A proline set in a strand, between a glutamate and a run of mostly nonpolar side chains, marked this site on a YcaO domain-containing protein from Actinocatenispora. The binder was a 112-residue nanobody, numbered sequentially along its chain. All structures and effects on binding were computed, and none was tested experimentally.

Target sequence: MTDETTAYDAEHDTIDLAALTGGALPRRFAICTYSDDDGEPSLRYWGLQTADTAIGFGRGAVHSAASAERIARRLSLVYDVELLWLDPPPTSPDI

Starting nanobody: EVQLVESGGGLVQAGGSLRLSCVASGIILDDYYAAWYRQPPGNERDWVATILVDFVFFADSVKGRFTVSRDNAKNTLYLQMNSLEPEDTATYYCWDKNNKIWGQGTLVTVSS

Predicted complex (target, then binder):
Amino acid sequence: MTDETTAYDAEHDTIDLAALTGGALPRRFAICTYSDDDGEPSLRYWGLQTADTAIGFGRGAVHSAASAERIARRLSLVYDVELLWLDPPPTSPDI
Amino acid sequence: EVQLVESGGGLVQAGGSLRLSCVASGIILDDYYAAWYRQPPGNERDWVATILVDFVFFADSVKGRFTVSRDNAKNTLYLQMNSLEPEDTATYYCWDKNNKIWGQGTLVTVSS
């Protein structure tokens, strides 16, 4: 596509997309619980993590926090939980 | 019209292998959660394996011997059973959590 930065660049219309996304693509996550009897997993919640916000939903509720880890920790007060990332970490060299 | 059909069961000697299939019709298999269970004769149903999105979980009694996979194009869930033991004798079921339906089961008999 044509780059017209000179012709289109109005100071008020420029949106810093990196700042809006926090410089990273959103990541999907799931939170599961494990049966005490046999370890069978159950999917309890799933959601989306942006750079500074996580939103999870399931079981008729919506949860939000700064991170998916905080949502999982809050839920761990009631359930035996595990946070599962459905998308790889951004730009990680170790896997 | 809506059903899950397990197949591939039969009689096999200990140490042998079988591959079970679960074909869905009238619905699309849940792509978030699919599981295999088994009911030994005269006993309660036991959990065997789960695919949760891209993660795979197994009961301790089958780890290292069983594998599970999915073929979305065929709307089919598979359970590969290796190194079978007499205690694996059971009717095997697949279960679709989203539609809350069971298959009718396929019998696996492992002789010593």

In the starting model, the nanobody's T50, F57 and framework W47 gathered around that proline, target P41, while framework Y37 hydrogen-bonded to target E40. Each step was compared with the parent, the best design up to that point.

## Step 1: F55W

F55W was evaluated, and this binder was predicted to bind far more weakly than the parent. F55, in CDR2, had rested against target L84, and the variant found no reliable pose. Tryptophan keeps the aromatic character, but its larger ring system may not have fitted there.

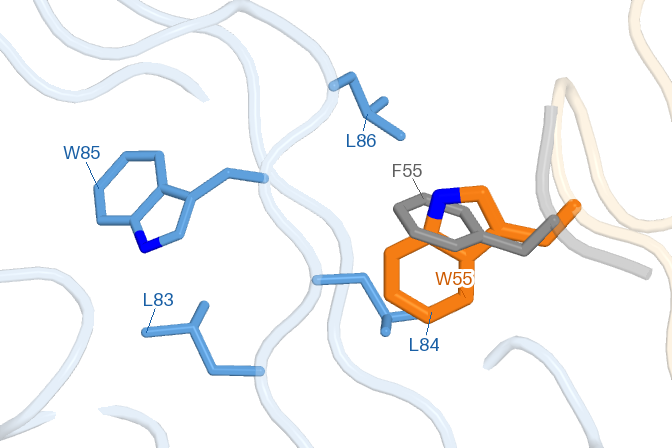
F55W overlaid on the parent's pose near target L84, W85 and L86, with the old side chain gray, the new one orange and target residues blue. Dashes in these pictures mark polar contacts in a single prediction; the discussion ignores those that don't recur across predictions.

## Step 2: Y33F, L52V, F57L

The Y33F, L52V, F57L variant was predicted to bind the target far worse. Y33, in CDR1, had hydrogen-bonded to target E40 and the P41 backbone, which a phenylalanine side chain cannot do. In CDR2, L52 had touched target L43 and F57 had covered Y34 and P41, and both became smaller. No dependable pose emerged, and the loss could not be assigned to one mutation.

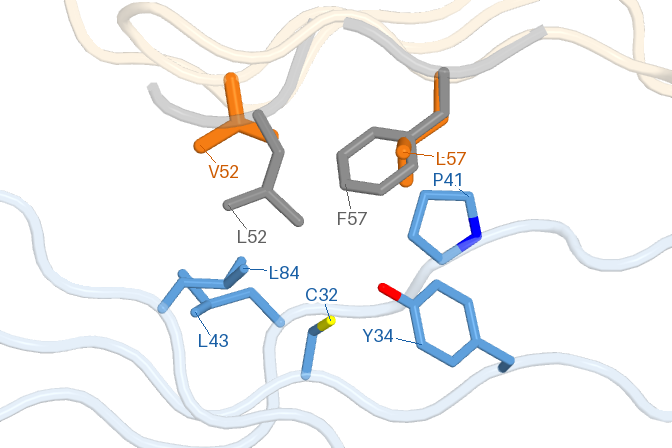
L52V and F57L overlaid on the parent's pose, with target Y34, P41 and L43.

## Step 3: Y33S, V53I, F55L

Once Y33S, V53I and F55L were made, the modelled interaction was severely undermined. The mutations shortened the hydrogen-bonding side chain at 33, enlarged CDR2's V53 beside target L86, and removed the aromatic ring against target L84. The variant could not be placed with confidence, and their separate effects remained unclear.

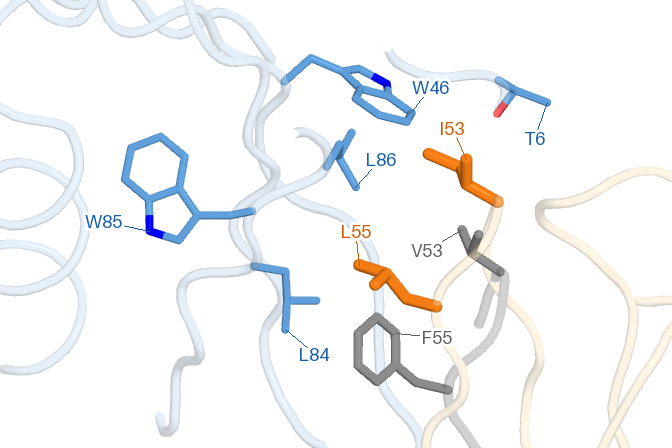
V53I and F55L with target W46, L84 and L86.

## Step 4: Y32R, F55L, F57T

With Y32R, F55L and F57T, predicted affinity fell far below the parent's. The original aromatic rings had lain against target L43 (from Y32 in CDR1), L84 (from F55), and Y34 and P41 (from F57). Charged or smaller replacements plausibly suited this largely nonpolar surface poorly, though no firm pose was available to show it.

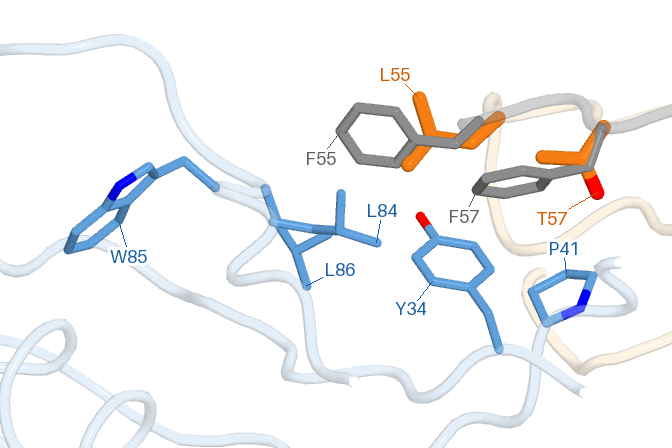
F55L and F57T overlaid on the parent's pose, with target Y34, P41 and L84.

## Step 5: L52N

Evaluated alone, L52N gave a binder expected to bind much more weakly than the parent. The leucine had packed against target L43, and the asparagine variant had no convincing pose. Since the side chains are similar in size, the likely problem was a polar amide in nonpolar surroundings.

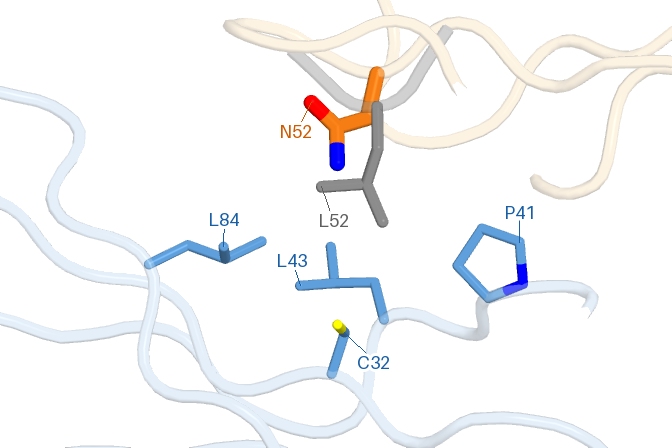
L52N overlaid on the parent's pose, with target C32, P41, L43 and L84.

## Step 6: L29V, L52A, V53G

The L29V, L52A, V53G variant bound the target far worse in the predictions. L29, in CDR1, had made no steady contact, but L52 and V53 had met target L43 and L86. Cutting both back probably removed useful packing, and glycine may also have loosened CDR2. The binding pose became uncertain.

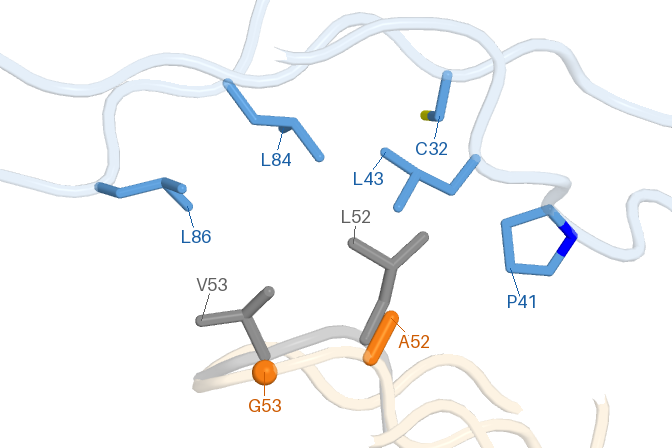
L52A and V53G overlaid on the parent's pose, with target L43 and L86.

## Step 7: F55L

Once F55L was made alone, the predicted interaction was badly undermined. The phenylalanine's contact with target L84 gave way to an unresolved pose. This mutation could by itself have accounted for the losses in steps 3 and 4. With tryptophan also disfavored, the position appeared to need phenylalanine's size and flat shape as well as its hydrophobicity.

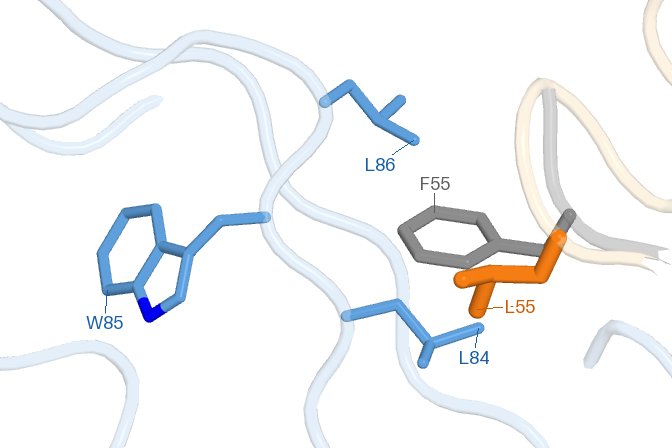
F55L overlaid on the parent's pose, with target L84, W85 and L86.

## Step 8: Y33S

For Y33S, predicted affinity stayed at about the parent's level. The tyrosine's hydrogen bonds to target E40 and the P41 backbone disappeared, and serine made no lasting contact. Elsewhere, binder L52 gained packing against P41 while binder Y37 lost its packing against E40. The tyrosine's hydrogen bonds therefore seemed dispensable, perhaps because water serves those polar groups about as well. The starting design remained the parent.

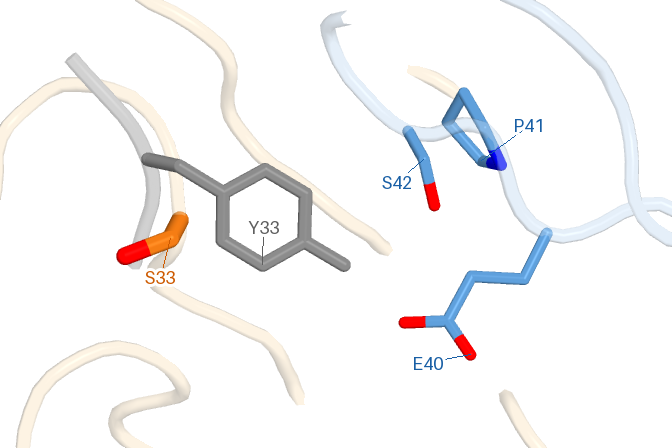
Y33S with target E40, P41 and S42.

## Step 9: L52I

L52I was evaluated, and this binder was predicted to bind more strongly than the parent. Leucine had contacted target L43, whereas isoleucine lay against target L84. Isoleucine has the same size and nonpolar character but branches closer to the backbone, so a better fit in shape was the likely explanation. This variant became the parent.

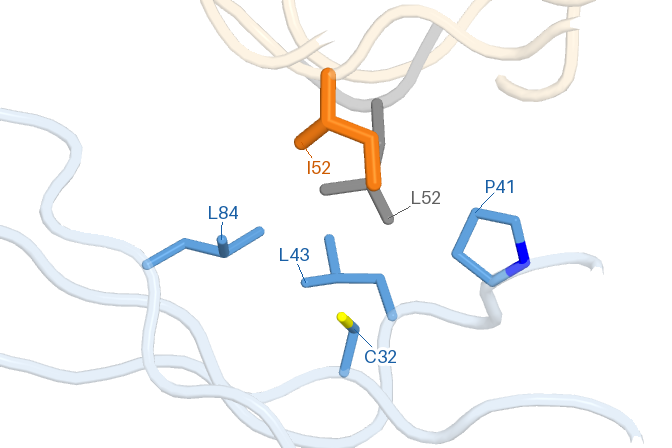
L52I with target C32, P41, L43 and L84.

## Step 10: T50S

The T50S variant was expected to bind the target about as well as the parent. Serine kept this CDR2 position's contact with target P41, and binder Y33 gained packing against the same proline. Threonine's methyl group apparently added little. The mutation was not carried forward.

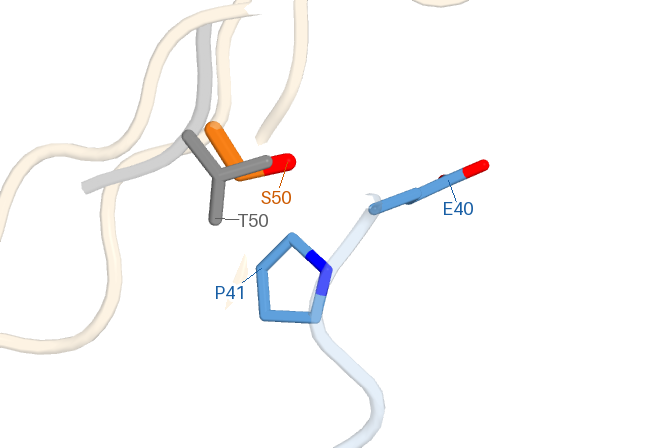
T50S with target E40 and P41.

## Step 11: F55L

Once F55L was made in the parent carrying I52, the modelled interaction was weakened. F55 had reached target L84 and W85 in this background, and the leucine variant again lacked a trustworthy pose. The drop was less severe than in step 7, but leucine still seemed unable to replace the ring.

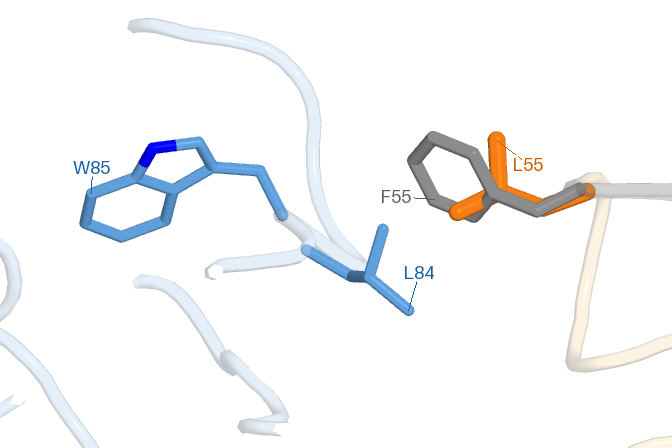
F55L with target L84 and W85.

## Step 12: I28P, Y33Q, D54E

With I28P, Y33Q and D54E, predicted affinity improved over the parent. Y33 had hydrogen-bonded to the backbone of target P41, while Q33 bonded to the backbone of L43 and also packed against that residue. Glutamine's flexible chain and terminal amide suit such a combination.

Positions 28 in CDR1 and 54 in CDR2 had no steady target contact before or after. They could still have influenced loop shape, so the gain could not be credited to glutamine alone. All three mutations entered the new parent.

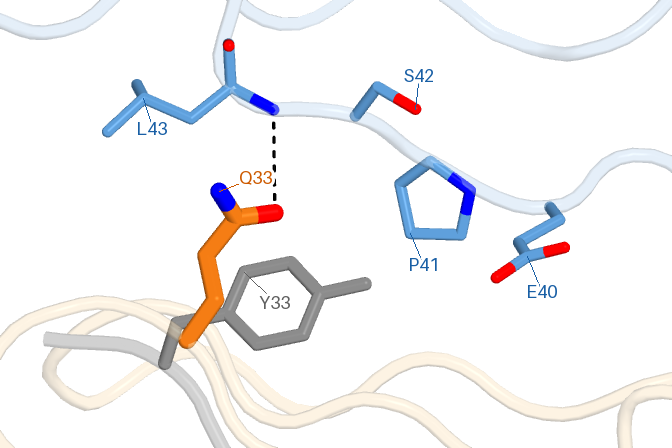
Y33Q with target E40, P41, S42 and L43.

## Step 13: Q33T, V53G, F55L

Q33T, V53G and F55L were evaluated together, and the binder was predicted to bind far more weakly than the parent. They shortened the side chain that reached target L43, removed the one against L86 and took away the ring against L84. No stable placement was found. F55L was a likely contributor, given its earlier results, but the other mutations were not isolated.

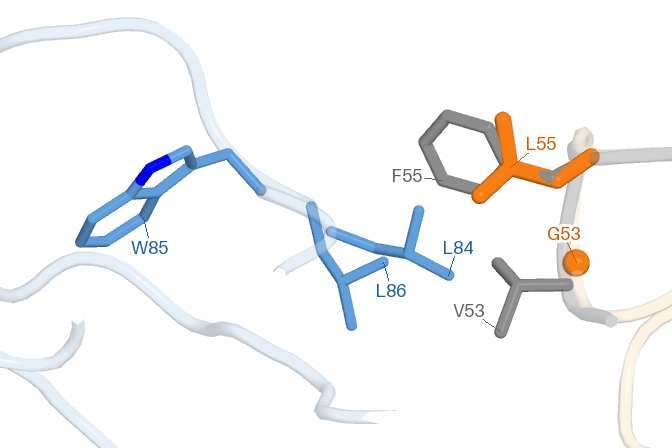
F55L and V53G overlaid on the parent's pose, with target L84, W85 and L86.

## Step 14: T50S

In the background carrying Q33, the T50S variant was predicted to bind about as well as the parent. Serine again preserved the contact with target P41. Binder V53 gained a contact with target W46, while Q33 lost its hydrogen bond to the L43 backbone. These shifts may have offset each other or simply mattered little, and the parent was kept.

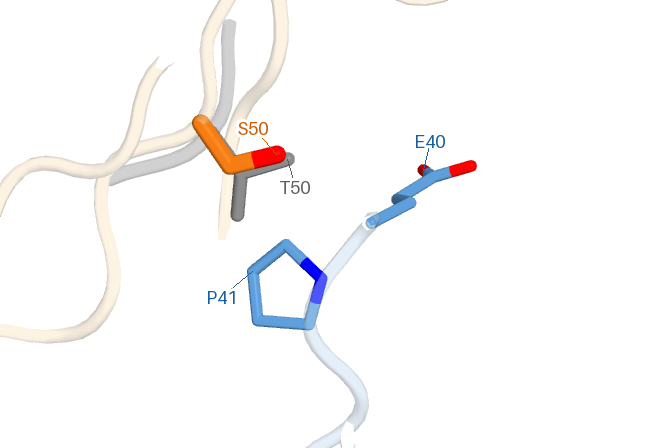
T50S with target E40 and P41.

## Step 15: Y32R, I52F, F57T

Once Y32R, I52F and F57T were made, the computed interaction was greatly undermined. In this parent, Y32 only grazed target L43 and W46, I52 sat against P41, and F57 spanned Y34, P41 and L84. Crowding at 52 or the loss of the broad ring at 57 could each have been responsible, as could the new charge. The pose was too uncertain to tell.

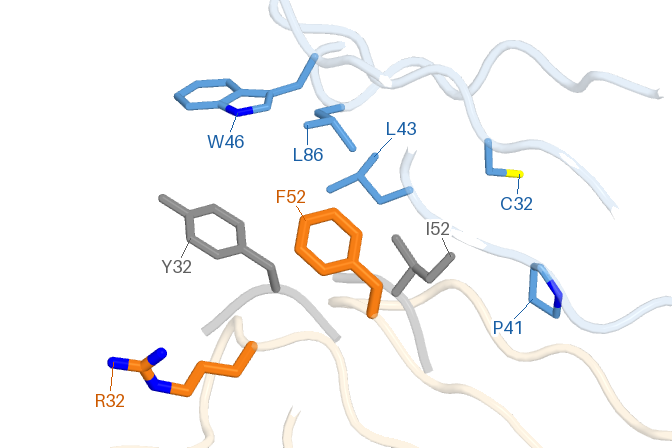
I52F and Y32R overlaid on the parent's pose, with target P41, L43 and W46.

## Step 16: Q33S, I52V, F55L

For Q33S, I52V and F55L, predicted affinity was sharply diminished versus the parent. The side chains that had met target L43, P41 and L84, respectively, all shrank, and no credible pose remained. Serine at 33 had been tolerated in an earlier background, so suspicion fell more on F55L, possibly compounded by the smaller residue at 52.

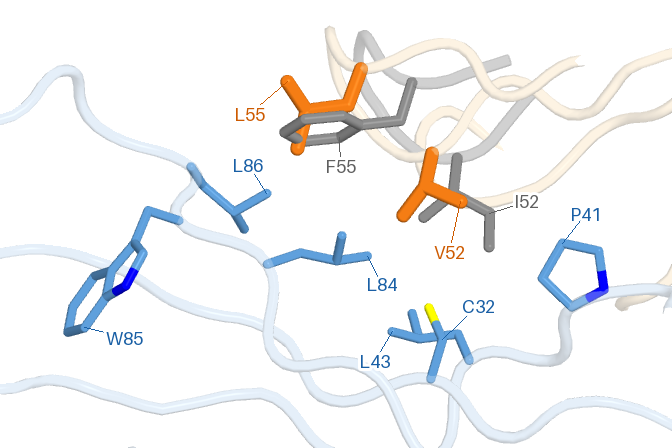
F55L and I52V with target P41, L43 and L84.

## Step 17: D31F, T50S, V53L

D31F, T50S and V53L were evaluated together, and this binder was predicted to bind more strongly than the parent. V53 had touched target L86, and the longer leucine reached W46 as well. S50 stayed against target P41, and position 31 in CDR1 made no steady contact as either residue. Binder I52 added contacts with target C32 and L43, and F55 added L86, while Q33 lost its backbone hydrogen bond.

Broader nonpolar packing was the likely source of the gain. T50S alone had been neutral, but V53L and D31F were never separated. All three were carried forward.

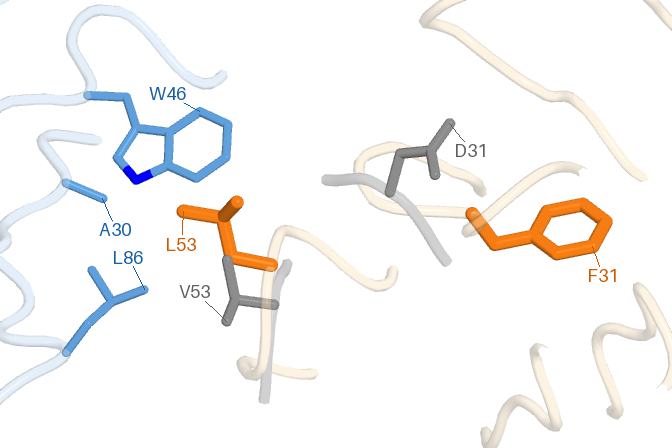
V53L and D31F with target A30, W46 and L86.

## What the target favored

The step 17 design was the best overall, carrying I28P, D31F, Y33Q, T50S, L52I, V53L and D54E. It was predicted to bind far better than the starting nanobody, with moderate confidence in the modelled interface.

Final nanobody: EVQLVESGGGLVQAGGSLRLSCVASGIPLDFYQAAWYRQPPGNERDWVASIILEFVFFADSVKGRFTVSRDNAKNTLYLQMNSLEPEDTATYYCWDKNNKIWGQGTLVTVSS

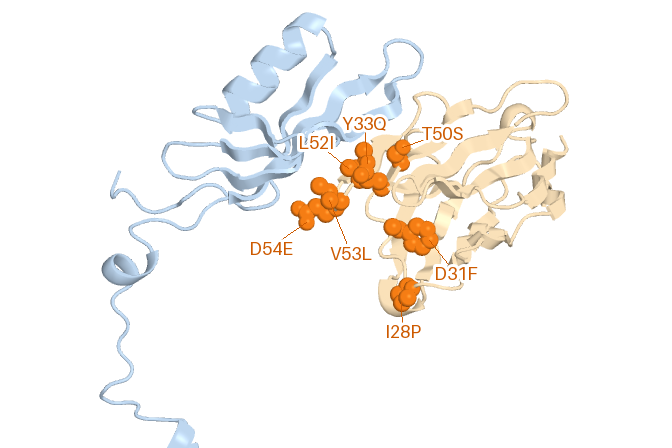
The final complex, with the target pale blue, the binder pale orange and side chains that differ from the start shown as orange spheres.

The predictions favored a closely fitted, nonpolar CDR2. The best-supported choices were phenylalanine at binder position 55, against target L84 and L86, and isoleucine at 52, against C32, P41 and L43. Leucine at 53, reaching W46 and L86, and phenylalanine at 57, covering Y34, P41 and L84, also carried the interface, though neither position was varied alone. Framework W47 lay along target D38 to P41 and Y37 hydrogen-bonded to E40, and neither was ever mutated.

Position 50 accepted serine or threonine. Position 33 was also permissive, and the final design kept glutamine against target L43 without its hydrogen bond. Binder K97, in CDR3, lay near the like-charged target R59, a possible repulsion that remained unexplored.

The predictions argued against leucine or tryptophan at 55 and a polar side chain such as asparagine at 52. They also disfavored combinations that shrank several of CDR2's nonpolar side chains at once.